# Designing a minibinder against the kinase RdoA

The binder covered a surface made of an N-terminal helix, an acidic stretch of strand and loop, and a neighboring patch of strand bearing aromatic side chains. This surface belongs to the Ser/Thr protein kinase RdoA (MazF antagonist) from an unclassified Agrobacterium, and the sequence may represent just one domain.

Target: MLTRMEKHVLRVLREHEAEEEKGYEDAFVVSLAQRGYVATSPYTKHESGFVSRVISITDAGRAALERSVGSPVHKPAVDSGESGDE

Starting binder, 91 residues: STEAEEKFEEMKKVLSKESAKELEKRFNKIIDLIKEGGDPKEIREKLRKFMEVMHEKVQKEIKENGKEELKDLKKEVLKQIKLLLVENLEN

Modelled complex:
Amino acid sequence: MLTRMEKHVLRVLREHEAEEEKGYEDAFVVSLAQRGYVATSPYTKHESGFVSRVISITDAGRAALERSVGSPVHKPAVDSGESGDE
Amino acid sequence: STEAEEKFEEMKKVLSKESAKELEKRFNKIIDLIKEGGDPKEIREKLRKFMEVMHEKVQKEIKENGKEELKDLKKEVLKQIKLLLVENLEN
């Protein structure tokens, strides 16, 4: 079960990876990563002393997002398991 | 104005004038790109640079002037940028 905020995070990550500074981690990203819906890279130290990691959506995260939100029925082939909007 | 813009205005009040101006240019570019539905790769690159510059400016203010409130203000600005991204995907 995804909360509203967890859905928001996954929707953003579905469009592009994000970057997160060490010490400013989003609690929703932490929760999603623990559940396997988001992958986090090792932290990288940049020239300025800025330390960050890359956040990306996993295949499990994409599937969980699709189950929790309706998708428009635009596909010609029937795949009844693709979304909850059947 | 968006919540991201409101939180950034709060943050600017605590920053030096020079830091606020530099961060504002980057912030406005990011906000415009998000609202336009701009290239996700460009948004990611600009946001990374914004975070780097903000780290530098915020660390300096905390060290030199004890402005610890900038930690929470920075967190809230970044949170609101993420939320704005979602709002513009739902259109």
């Amino acid at each position: 079960m995804l909360t509203r905020m967890e859905k928001h995070v996954l929707r953003v990550l579905r469009e592009h990876e994000a970057e997160e500074e060490k010490g400013y981690e989003d609690a929703f990203v932490v929760s999603l990563a623990q559940r396997g819906y988001v992958a986090t890279s090792p932290y990288t130290k940049h020239e300025s002393g800025f330390v960050s990691r890359v956040i990306s959506i996993t295949d499990a995260g994409r599937a969980a997002l699709e189950r929790s939100v309706g998708s428009p029925v635009h596909k010609p082939a029937v795949d009844s398991g693709e979304s909850g909007d059947e | 104005s968006t919540e991201a813009e409101e939180k950034f205005e709060e943050m600017k009040k605590v920053l030096s004038k020079e830091s606020a101006k530099e961060l504002e240019k980057r912030f406005n570019k990011i906000i415009d790109l998000i609202k336009e539905g701009g290239d996700p790769k460009e948004i990611r690159e600009k946001l990374r640079k914004f975070m780097e510059v903000m780290h530098e400016k915020v660390q300096k203010e905390i060290k030199e002037n004890g402005k610890e409130e900038l930690k929470d203000l920075k967190k809230e600005v970044l949170k609101q940028i993420k939320l704005l991204l979602v709002e513009n995907l739902e259109n």

Helix 3 of the binder faced target E17, E19, E21, H46 and F50, while helix 4 ran from target Y24 to the helix carrying H8 and V12. Each variant made one substitution in the current lead, the best design up to that point. All structures and outcomes here are a model's predictions, plausible but untested by experiment.

## 1. K74A

The K74A substitution in binder helix 4 was predicted to destabilize the complex severely. The lysine had formed a salt bridge with target E21 and rested against Y24. Alanine has neither the charge nor the reach for this, and the model could no longer place the binder reliably.

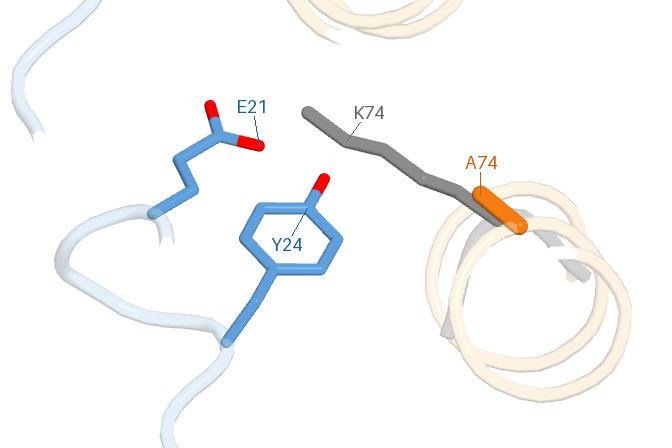
K74A near target E21 and Y24, with the old side chain gray, the new one orange and target residues blue. Throughout, dashed lines are the polar contacts of just the one model drawn; a bond that most other predictions lack is treated as absent in the text.

## 2. R48Y

With R48Y in helix 3, predicted binding was reduced. The arginine had paired with target E19 and hydrogen-bonded to H46, whereas the tyrosine variant had no dependable binding mode. Losing the positive charge beside E19 was a likely cause.

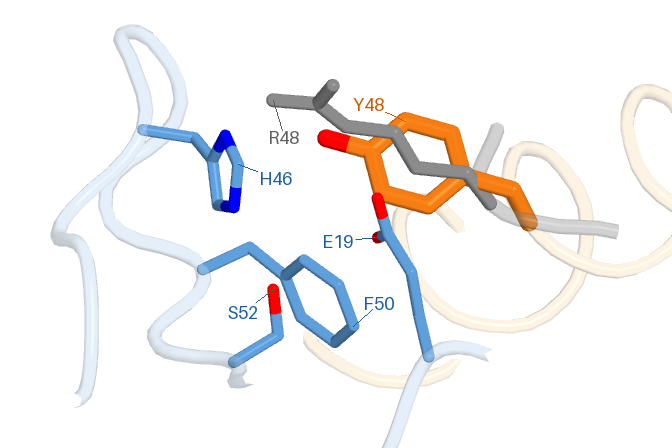
R48Y with target E19, H46 and F50.

## 3. K71N

K71N in helix 4 left predicted binding essentially unchanged. Lysine had only grazed target Y24, and asparagine made a hydrogen bond to it. An exposed hydrogen bond competes with water, which may be why it added little. The starting design remained the lead.

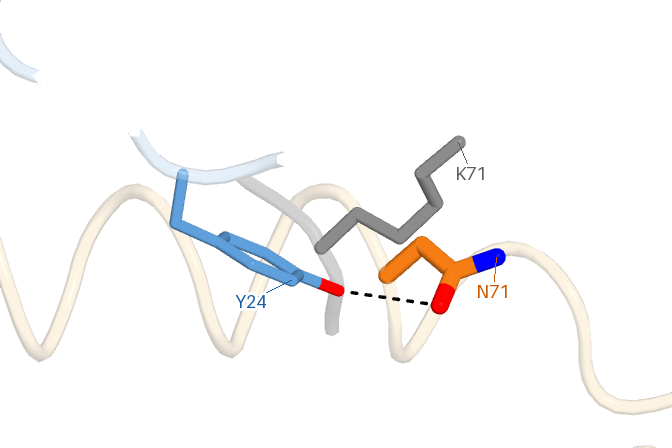
K71N beside target Y24.

## 4. K74M

The K74M variant was predicted to bind far more weakly. Methionine is nearly as long as lysine, yet its placement on the target was as uncertain as with alanine. Length alone apparently could not replace the salt bridge to target E21.

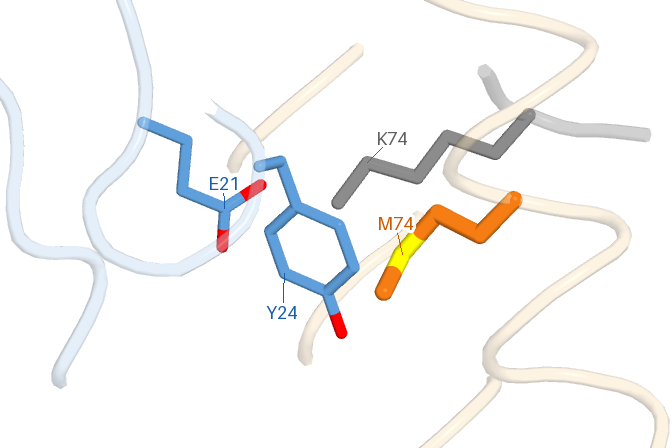
K74M with target E21 and Y24.

## 5. R44K

Predicted affinity held steady with R44K in helix 3. Lysine preserved the salt bridge that arginine had made with target E17, so either basic group seemed adequate. The substitution was not kept.

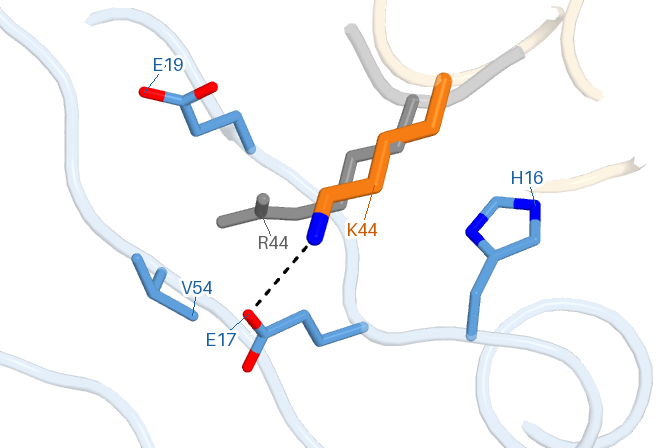
R44K among target H16, E17 and E19.

## 6. V86Y

V86Y in helix 4 improved predicted binding and became the current lead. Valine had touched target H8 and V12. The larger ring also reached M5 and V9 and hydrogen-bonded to D26, while binder L89 gained contact with V12. Tyrosine plausibly suited a greasy helical face with an acid at its edge.

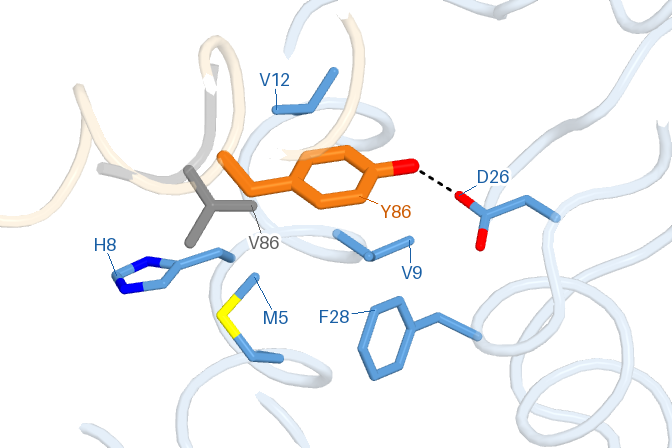
V86Y with target M5, H8, V9, V12 and D26, the old binder overlaid on the new pose.

## 7. K82R

Predicted affinity rose with K82R in helix 4, and the variant took over as lead. Lysine had only skimmed target E20, Y24 and D26. Arginine hydrogen-bonded to the Y24 backbone and lay against D26, its broad, positive guanidinium group probably fitting this acidic loop better.

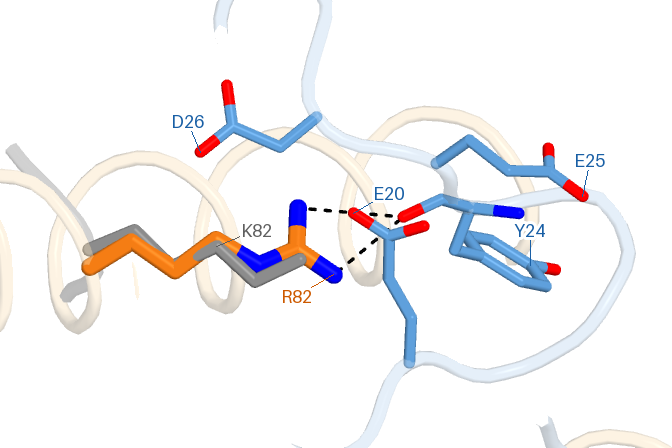
K82R near target E20, Y24 and D26.

## 8. R82L

R82L sharply reduced predicted binding. Leucine could not hydrogen-bond to the target Y24 backbone and scarcely reached D26, and binder Y86 also lost its packing against D26. A short, nonpolar side chain seemed poorly matched to this loop.

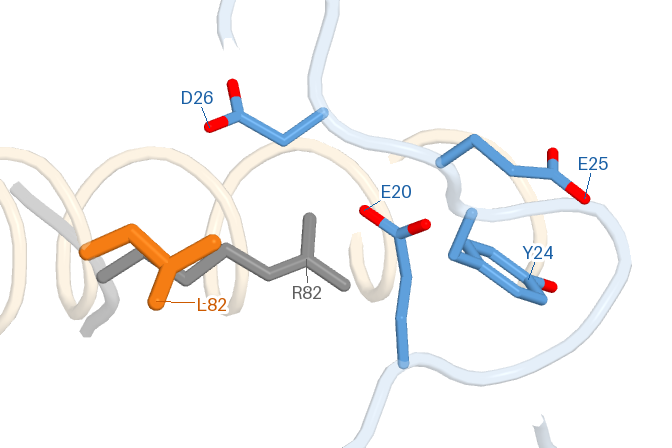
R82L near target E20, Y24 and D26.

## 9. L83N

L83N in helix 4 was about level with the lead by the score and was not retained. Both side chains made only glancing contact with target M5 and F28, which may explain the tolerance. Binder R82 gained a salt bridge with D26, without a net benefit.

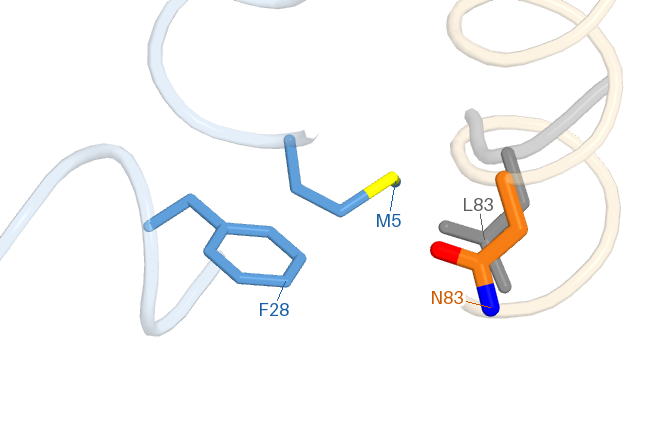
L83N facing target M5 and F28.

## 10. Y86E

Predicted affinity fell steeply with Y86E. Glutamate stayed against target H8 and V12 and formed a salt bridge with R11, but gave up M5, V9 and D26. Elsewhere, binder L78 lost contact with target Y24, and R82 lost its bond to that residue's backbone. New salt bridges, including ones from binder R44 and R82, apparently could not repay the loss of the ring.

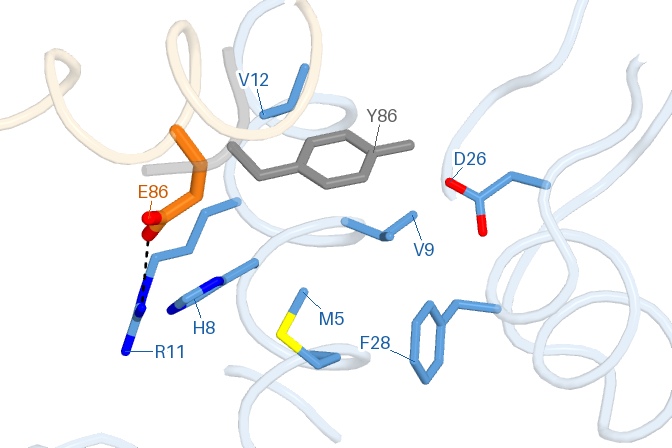
Y86E with target M5, H8, V9, R11, V12 and D26.

## 11. E52W

E52W in helix 3 was predicted to destabilize the complex greatly. Glutamate had rested on target F50, and tryptophan touched both F50 and H46. However, binder R48 lost contact with F50, and H55 lost its hydrogen bond to the target G49 backbone. The bulky ring may have crowded its neighbors out of position.

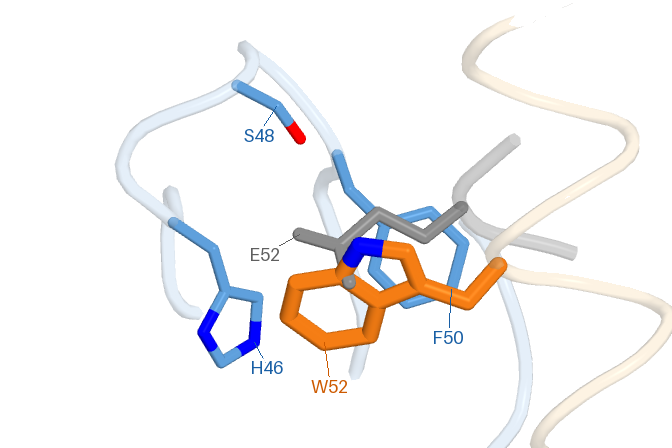
E52W beside target H46 and F50.

## 12. M51V

M51V, also in helix 3, was far inferior by the score. Methionine had lain against target E19 and F50, whereas valine touched E21 and F50. The bond from binder H55 to the G49 backbone disappeared again, as did the packing of Y86 against D26. The shorter, branched side chain perhaps changed how the helix sat.

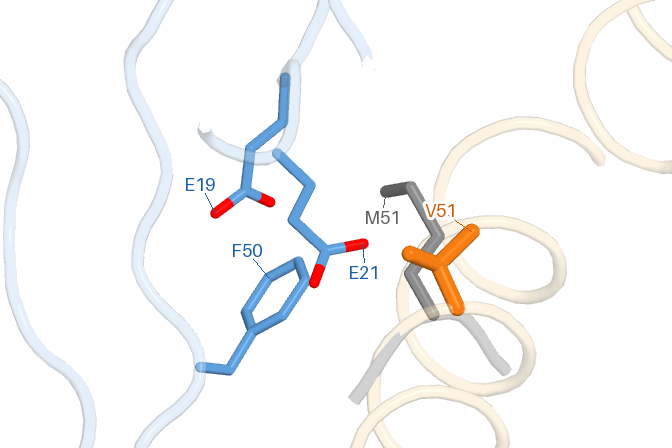
M51V with target E19, E21 and F50.

## 13. E90S

The E90S variant, altered in the binder's C-terminal loop, was predicted to bind more tightly and became the lead. Glutamate had paired with target R11 in the starting design but by now had no consistent partner. Serine hydrogen-bonded to H8 and nestled against H8 and R11, suggesting that a small polar group fitted closer to the helix.

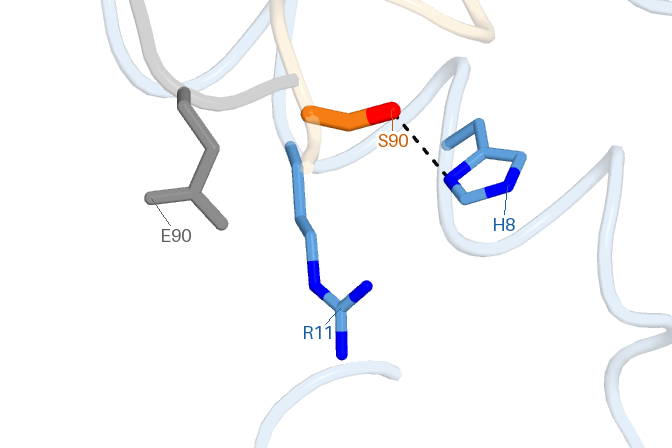
E90S with target H8 and R11, the old binder overlaid on the new pose.

## 14. K74L

Predicted binding was greatly reduced by K74L. Leucine kept the contact with target Y24 but could not form the salt bridge with E21, and binder R44 lost contacts with E17. Together with the alanine and methionine variants, this pointed to the charge as lysine's key contribution.

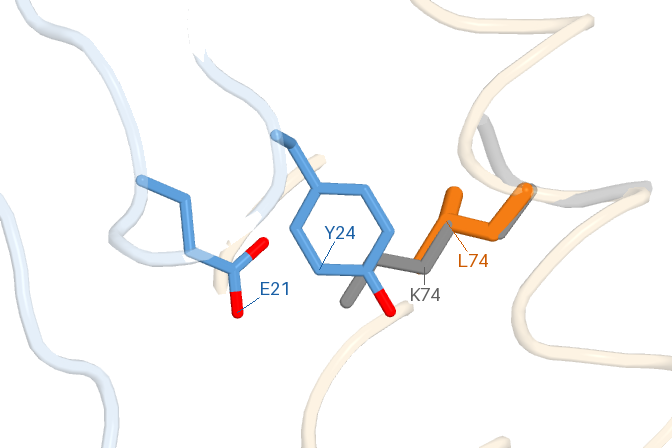
K74L with target E21 and Y24.

## 15. R82K

Returning to lysine with R82K lowered predicted affinity. Lysine retained the hydrogen bond to the target Y24 backbone and paired with E20, but left D26. Binder E56 also gained contact with target S48. A positive charge alone seemed insufficient to match arginine's fit against D26.

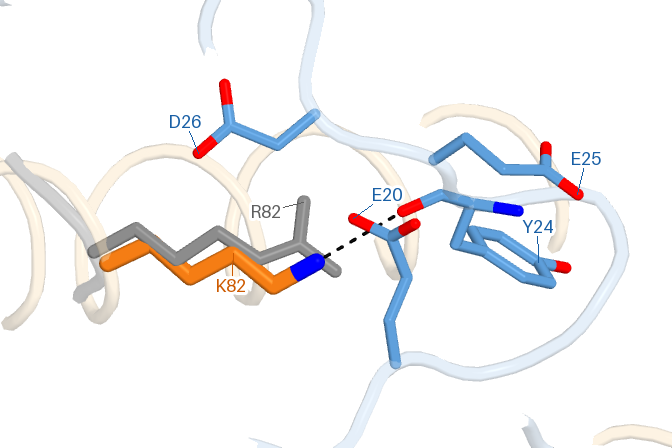
R82K near target E20, Y24 and D26.

## 16. P40L

P40L in helix 3 was predicted to stabilize the complex and was carried forward. Proline had touched only target H16, while leucine spread across V12, E15 and H16, probably burying more nonpolar surface. Binder R44 shifted from target E17 toward A18.

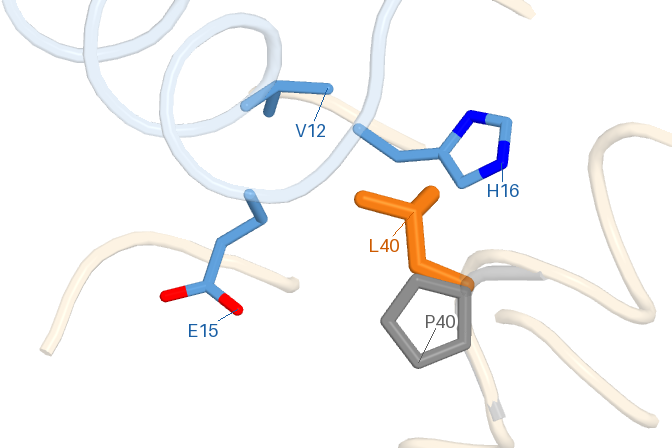
P40L against target V12, E15 and H16.

## 17. R82K

Repeated in the lead containing L40, R82K was again predicted to bind more weakly. Lysine bonded to the target Y24 backbone, paired with E20 and this time touched D26, but lacked the salt bridge that arginine now made with D26. Binder L83 also lost contact with M5. The closeness of the D26 interaction may again have made the difference.

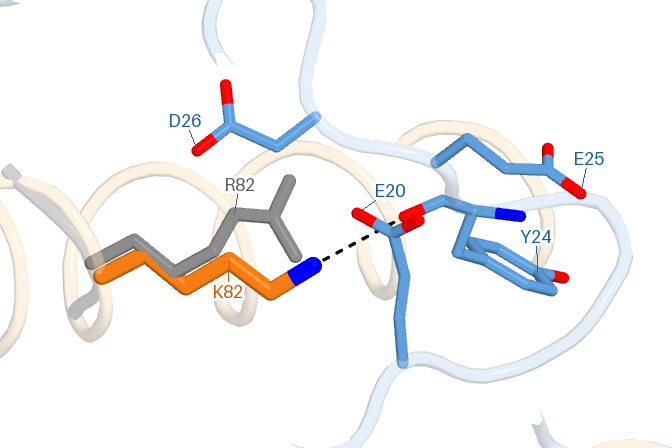
R82K with target E20, Y24 and D26.

## 18. R44N

R44N made no appreciable difference to predicted binding and was not adopted. Arginine had rested against target H16 and A18, and asparagine instead hydrogen-bonded to H16 and the E17 backbone. The position appeared to accept different polar contacts and not to need a charge.

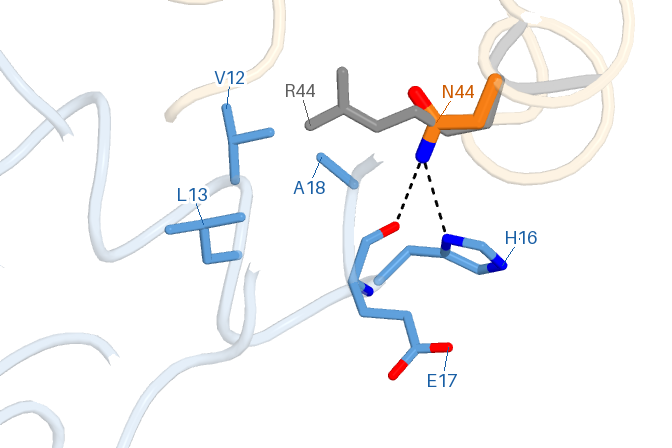
R44N near target H16, E17 and A18.

## 19. K75P

With K75P in helix 4, predicted affinity fell. Both residues touched target Y24, so the direct contact did not explain the result. Binder R44 traded A18 for salt bridges with E17 and E19, and L83 lost contact with M5. Proline lacks a backbone NH and may have distorted the helix.

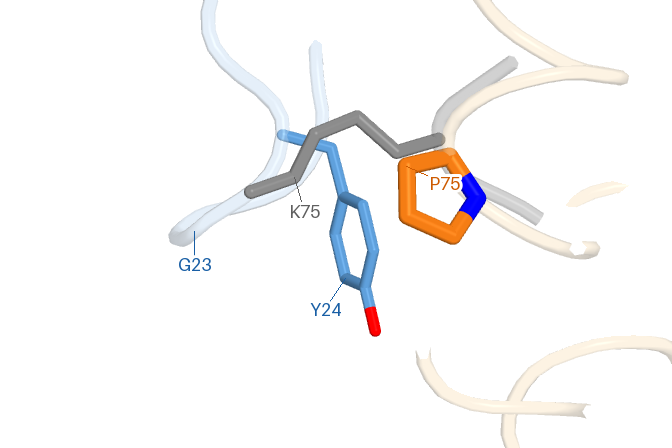
K75P beside target G23 and Y24.

## What this target wants from a binder

The best design combined V86Y, K82R, E90S and P40L. It was far superior to the starting design by the score, and its interface was modelled with confidence.

Final binder: STEAEEKFEEMKKVLSKESAKELEKRFNKIIDLIKEGGDLKEIREKLRKFMEVMHEKVQKEIKENGKEELKDLKKEVLKQIRLLLYENLSN

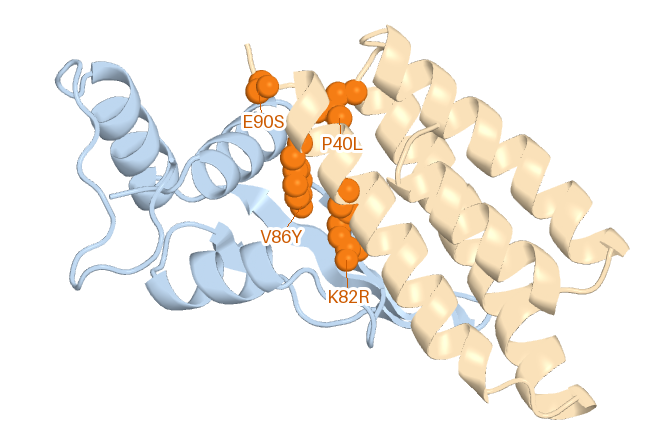
The final complex, with the target pale blue, the binder pale orange and side chains that differ from the start as orange spheres.

Along the target's acidic stretch, the predictions favored well-placed basic residues: binder K74 for target E21, R48 for E19 and H46, and R82 for D26 and the Y24 backbone. Uncharged replacements were costly at each position, and even lysine fell short at 82.

On the target's N-terminal helix, they favored nonpolar coverage. Binder Y86 covered M5, V9 and V12 while hydrogen-bonding to D26, and L40 spanned V12, E15 and H16. The small, polar S90 suited the spot beside H8.

Around target F50, they favored keeping binder M51 and E52, with H55 bonded to E21 and the G49 backbone. Positions 44, 71 and 83 tolerated the polar substitutions tried.

The predictions argued against a bulky ring at 52, a short branched residue at 51, an acid at 86 and proline at 75. A new contact or salt bridge was no guarantee of tighter predicted binding, especially when neighboring contacts were lost.